# Fitting an antibody to ribosomal protein uL23

The target, large ribosomal subunit protein uL23 from an unclassified Actinomycetota bacterium: MKDPRDIIISPIVSEKSYAAVEQKQYSFYIDPRVDKEEVKKAFEKIFNVTVLSVNTINVKAKPKRLGKSTGYSARMKKAIVKVGKKDKIDFFESTV

The starting antibody Fv: VH: QVQLVQSGAEVKKPGSSVKVSCKASGGTFYLSSVSWVRQAPGQGLEWMGRIFFPLGFRNYAQKFQGRVTITADESTSTAYMELSSLRSEDTAVYYCASQKRTEDDNYDNEIIWGQGTMVTVSS VL: DIQMTQSPSSLSASVGDRVTITCRASQGTIYYFAWYQQKPGKAPKLLIYDVSNLSTGVPSRFSGSGSGTDFTFTISSLQPEDIATYYCQQRYGDKYTFGGGTKVEIK

Co-folded model of the target and the binder:
């Protein structure tokens, strides 16, 4: 099993993602190679919360021009993680 | 109970760097964020940045982007704030602060502050 | 970054007076808004979190309200121990901003 710290790449910080926090839904970019169960285990270990559900969204790689060559942007995957009503994710909810 | 203990006061010359430490005791390092807030003499509070211990996420106020580096060492439960290219305007008390998470939701609104570290920048 | 305009910068009032302090954020809908009290030589103390919730052990004469970009902090009946500087603080995204502070004194 991958280290939870390698699974959870970065938080998604937007007005939409913060509005979802009221419903205990938290959005992150995750390692595109992991499945929902690995995401659940990583979140539960890192944040000490009960994960109720995980939804994942694949973000398509986009073609890029790099000088005279062509390539693609890094593939990305989003996770929307719902936790228990009494749980908090300090990163999104801390006052200071 | 968790306490935040900061390193001692420092006197620095302009153009140098300072690194202030903030050690958590009586708790676990990975359950909290550490923010750095400074206050110049007679002035207001100024948020500098934050590190989230479990994942090492770092966020800086735009004013300090490029001069501040916030790091953490899990093995010692210690956060660090380094400010480079110091000027006289950087003379301030530097605080670390963390929001405590408890098993009881009734106590998760508590903020723990370090005692503050005076940094004086003078010729 | 969000700018916070806190008003007034200072005020003087009598014991028992109602004191009101306001903060305006430059943009955005602010979900995480707090008020702090700071006495000279001491670290700040959290009074109000999430706009209107009292921190543990904070007297009920303190209150907060507001939405959108406009927020208000009230001391319903000023006491001598309330002499301090008060700061609003907001969170927008993953960054925080304090207001400029309001120094409260007794006449």

The site combines an early stretch of the target, R5 to V21, with F28, I46 to N48, and the C-terminal segment ending at V96. Numbering is sequential along each chain and follows no antibody scheme. All structures and outcomes here come from prediction, and none is measured. Each variant is compared with the parent, the best design so far.

## The heavy-chain loops and their surroundings

Problem: Heavy-chain S98, in CDR-H3, makes no stable contact with the target. What does S98P do?

Solution: Predicted affinity falls sharply, and no reliable complex emerges. Proline restricts the backbone and removes an amide hydrogen, so it may distort the loop.

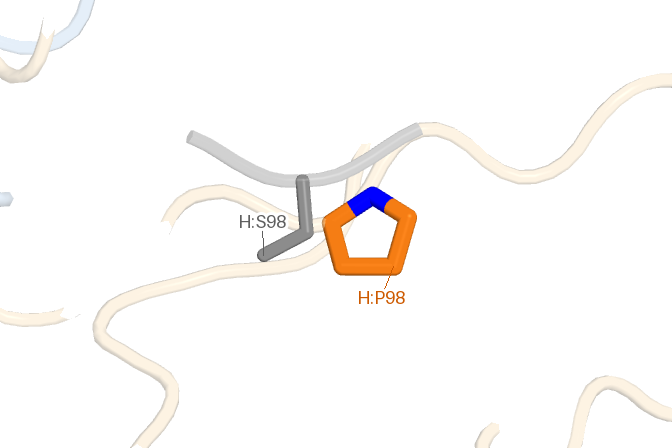
Heavy-chain S98P is overlaid on the parent pose, old side chain gray and new orange, with target residues, otherwise blue, too distant to appear. Only one of the repeated predictions is pictured each time, with dashes for its possible hydrogen bonds; a bond that most other predictions lack is treated as absent in the text.

Problem: Heavy-chain A97 rests against target V96. How does the larger side chain of A97L fare?

Solution: It ranks far lower, with no dependable binding mode. There is probably too little room for leucine beside the target's last residue.

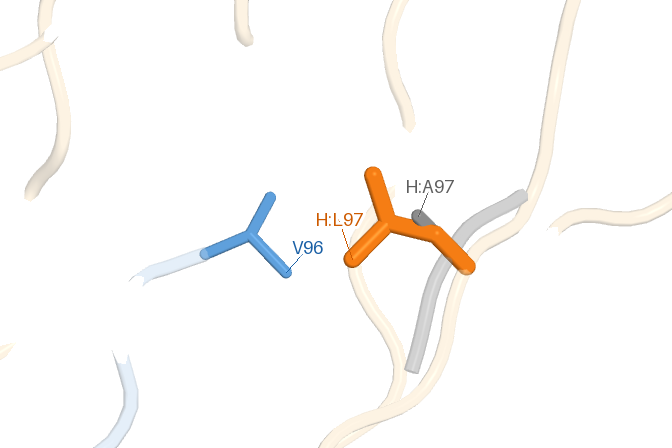
Heavy-chain A97L is overlaid on the parent pose beside target V96.

Problem: In CDR-H2, the backbone of heavy-chain P54 hydrogen-bonds to target R5. What follows from P54A?

Solution: The replacement is predicted to be strongly deleterious, leaving the antibody's placement uncertain. Alanine could make the same bond, so proline's contribution may be the shape of the turn.

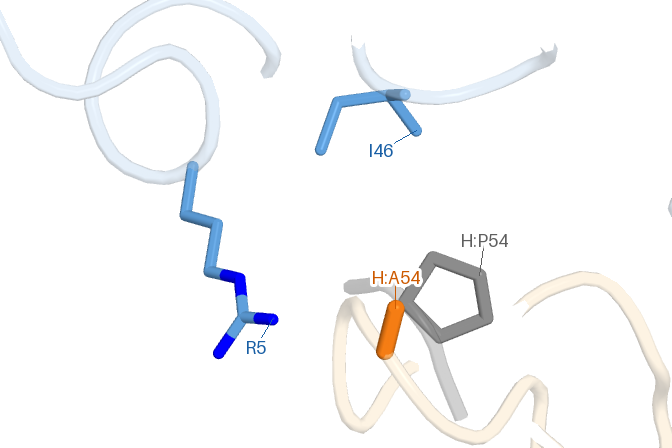
Heavy-chain P54A is overlaid on the parent pose near target R5 and I46.

Problem: Heavy-chain R101 lies against target K88 and hydrogen-bonds to its backbone. What about R101W?

Solution: It is computed to be highly unfavorable, and no convincing complex forms. A rigid indole presumably cannot stand in for arginine's flexible reach and polar tip.

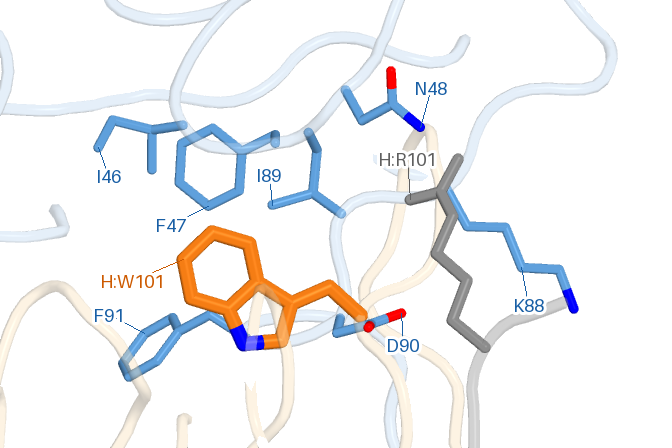
Heavy-chain R101W is overlaid on the parent pose near target F47, K88 and D90.

Problem: Heavy-chain P54 bonds to target R5, while heavy-chain F57 covers target I9, S10, P11, F28 and F91. What happens with P54V and F57Y together?

Solution: The variant ranks far lower and cannot be placed reliably. Losing proline is a plausible cause, given P54A, but this pair does not separate the effects.

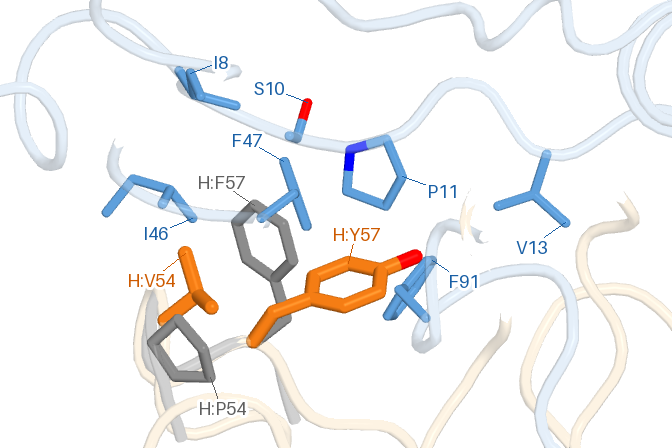
Heavy-chain P54V and F57Y are overlaid on the parent pose near target P11, F47 and F91.

Problem: F57L puts an aliphatic heavy-chain residue on that same target patch around P11 and F91. Does the change matter?

Solution: Predicted affinity falls steeply, with no trustworthy pose. Hydrophobicity alone seems insufficient, and the patch may need a broad, flat ring.

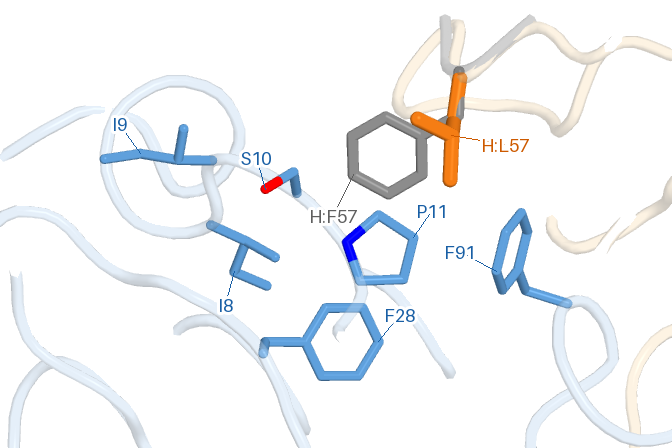
Heavy-chain F57L is overlaid on the parent pose against target P11, F28 and F91.

Problem: Heavy-chain D105 touches target K86, and light-chain T29 grazes target E15. What do heavy-chain D105E and light-chain T29S do together?

Solution: The pair is predicted to be neutral and is not kept. Neither new residue holds a steady contact, suggesting that the old contacts contribute little.

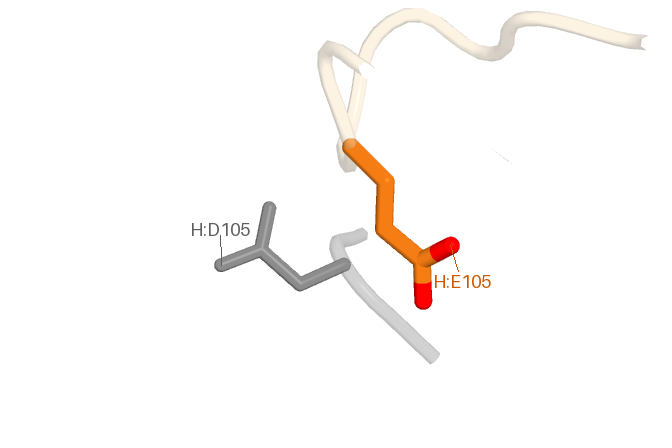
Heavy-chain D105E appears with the parent overlaid on the new pose and no target residue in range.

Problem: Heavy-chain S35 touches target V96 and hydrogen-bonds to its backbone. How does S35F compare?

Solution: It ranks lower. Phenylalanine still touches V96 but cannot make the bond, and heavy-chain R50 shifts a hydrogen bond from target S94 to V96. The target's terminus appears to prefer a small polar neighbor.

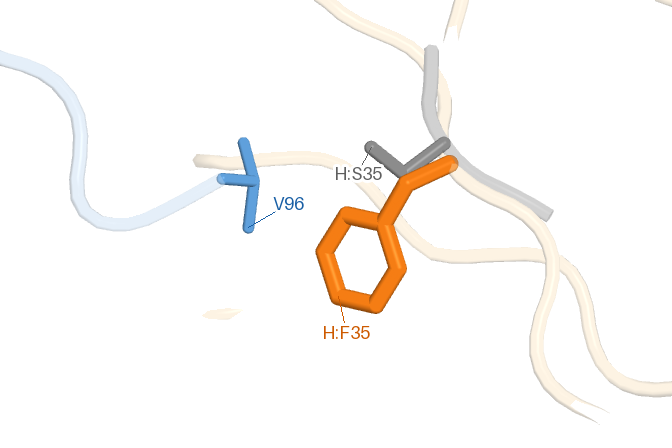
Heavy-chain S35F is shown beside target V96.

Problem: Heavy-chain F57 covers the patch around target P11, whereas heavy-chain S98 has no regular partner. What comes of combining F57V and S98V?

Solution: The combination is computed to be very unfavorable and yields no credible pose. Loss of the ring could explain this, as with F57L, although S98V may also contribute.

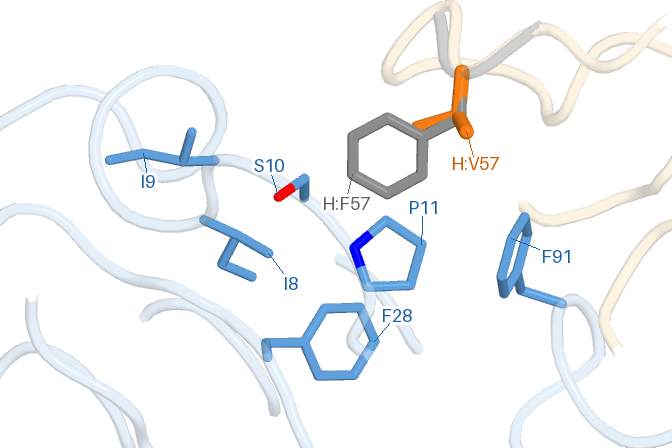
Heavy-chain F57V is overlaid on the parent pose near target P11, F28 and F91.

## Around target Y18 and D90

Problem: Light-chain G93, in CDR-L3, hydrogen-bonds through its backbone to target Y18. What does adding a side chain with G93L do?

Solution: Predicted affinity rises, and this variant becomes the parent. Leucine nestles against target V13, S14 and Y18, while light-chain D94 gains contact with target F91. The added nonpolar packing seems to outweigh hydrogen bonds lost here and at light-chain R91 and heavy-chain R101.

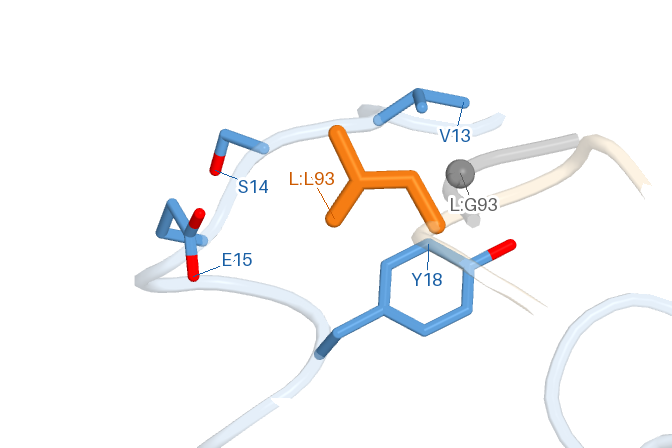
Light-chain G93L is shown with target V13, S14, E15 and Y18.

Problem: Heavy-chain S33 hydrogen-bonds to target D90 through both backbone and side chain, and light-chain Y32 has no steady contact in this parent. How do heavy-chain S33T and light-chain Y32R fare together?

Solution: They are predicted to be beneficial, and both are carried forward. Threonine preserves the D90 bonds, and arginine just reaches target E93. Light-chain Y31 also engages target V21 and F92, and light-chain R91 regains its bond to target Y18. A less mobile hydroxyl or better charge pairing may help, but neither replacement can be credited alone.

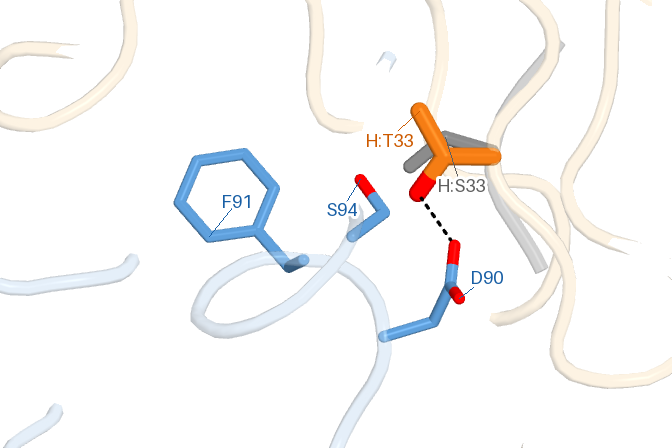
Heavy-chain S33T is shown with target D90, F91 and S94.

## CDR-H3, CDR-H2 and the target's tail

Problem: Heavy-chain N109 has no persistent target contact. What is the effect of N109E?

Solution: The variant ranks far lower, with no reliable placement. Contacts do not explain this, though the added charge might disturb CDR-H3.

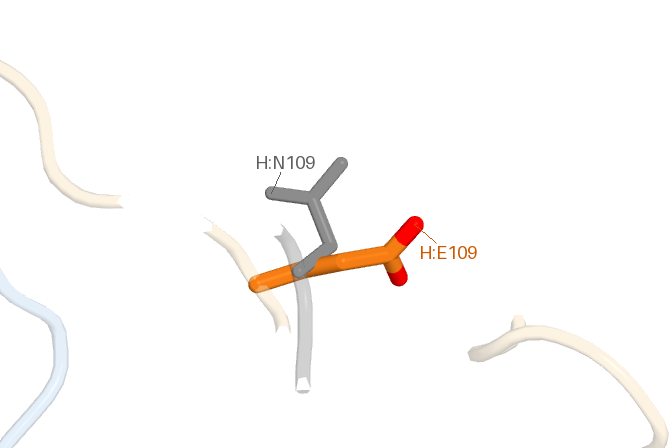
Heavy-chain N109E is overlaid on the parent pose, with no target residue near enough to draw.

Problem: Heavy-chain F57 still covers target I9, S10, P11, F28 and F91. What does F57Y do alone?

Solution: It is computed to be favorable and joins the parent. Tyrosine keeps target S10, P11 and F91, while heavy-chain L55 leaves target R5 and picks up S10 and F28. Light-chain Y31 loses its recent contacts. The ring probably preserves the essential packing while the hydroxyl encourages a slightly different fit. This points to P54V as the trouble in the earlier pair, although the parent has since changed.

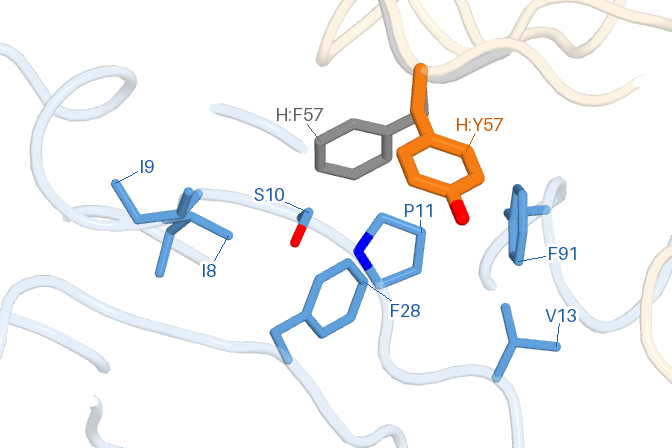
Heavy-chain F57Y is shown with target S10, P11, F28 and F91.

Problem: Light-chain Q89 hydrogen-bonds to the backbone of target T95. What happens with another polar residue, in Q89S?

Solution: Predicted affinity falls a long way. The contact disappears and the pose shifts, probably because serine is too short to reach the tail.

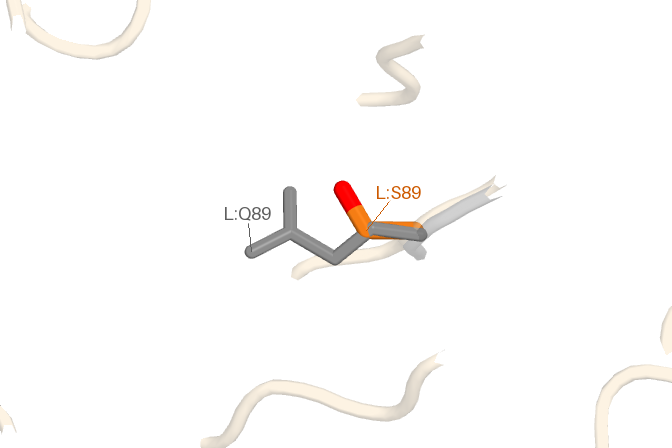
Light-chain Q89S appears with the parent overlaid on the new pose and no target residue close by.

Problem: Heavy-chain N59 only brushes target F91. How does N59T compare?

Solution: It ranks about level, so the parent stays. Threonine makes no lasting contact, suggesting that this light touch is dispensable.

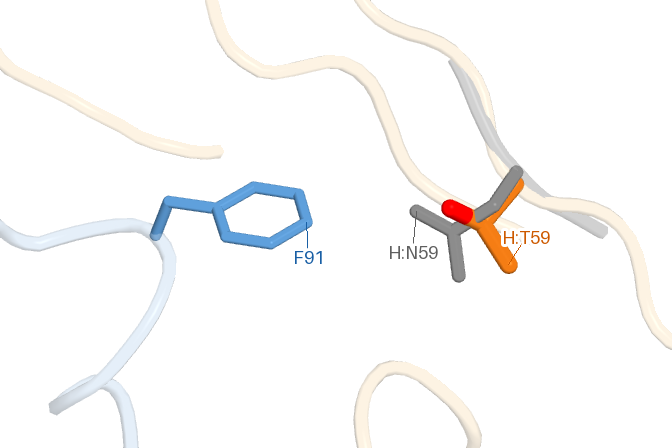
Heavy-chain N59T is shown near target F91.

Problem: What if heavy-chain N59, at the edge of target F91, becomes aromatic through N59F?

Solution: The replacement is predicted to be deleterious. Phenylalanine reaches target V13 and F91, and heavy-chain Y57 gains target I9. However, heavy-chain P54 loses target F47, and heavy-chain L55 trades target I8 and S10 for R5. The extra bulk may pull CDR-H2 out of a better fit.

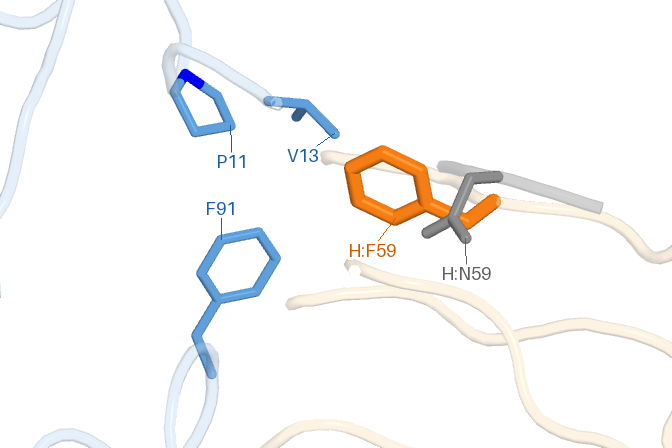
Heavy-chain N59F is shown with target P11, V13 and F91.

## The whole interface

The best design carries heavy-chain S33T and F57Y with light-chain Y32R and G93L. Its predicted affinity is far above that of the start, and its interface is modelled with confidence.

Its sequence: VH: QVQLVQSGAEVKKPGSSVKVSCKASGGTFYLSTVSWVRQAPGQGLEWMGRIFFPLGYRNYAQKFQGRVTITADESTSTAYMELSSLRSEDTAVYYCASQKRTEDDNYDNEIIWGQGTMVTVSS VL: DIQMTQSPSSLSASVGDRVTITCRASQGTIYRFAWYQQKPGKAPKLLIYDVSNLSTGVPSRFSGSGSGTDFTFTISSLQPEDIATYYCQQRYLDKYTFGGGTKVEIK

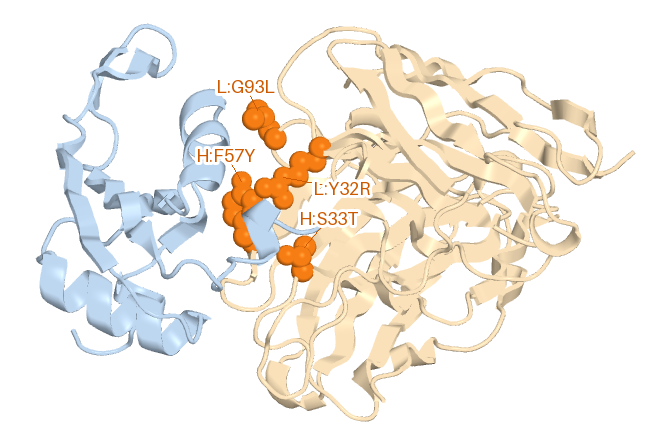
The final complex shows the target in pale blue and the antibody in pale orange, with changed side chains as orange spheres.

The predictions favor an aromatic ring at heavy-chain 57, preferably tyrosine, over target P11 and F91, with heavy-chain P54 retained and heavy-chain F52 and L55 supplying hydrophobic packing nearby. They also favor leucine over glycine at light-chain 93, against target V13 and Y18. In the best design, target D90 bonds to heavy-chain T33 and Y107, and target E93 forms a salt bridge with light-chain R32, though the separate value of these contacts is untested.

For the target's tail, the predictions favor small residues at heavy-chain 35 and 97 beside V96, with a hydroxyl at 35, and glutamine's reach at light-chain 89 toward T95. They disfavor added bulk around that terminus, phenylalanine at heavy-chain 59 and aliphatic residues at heavy-chain 57. They also argue against heavy-chain S98P, R101W and N109E: in CDR-H3, even positions without a steady target contact can matter.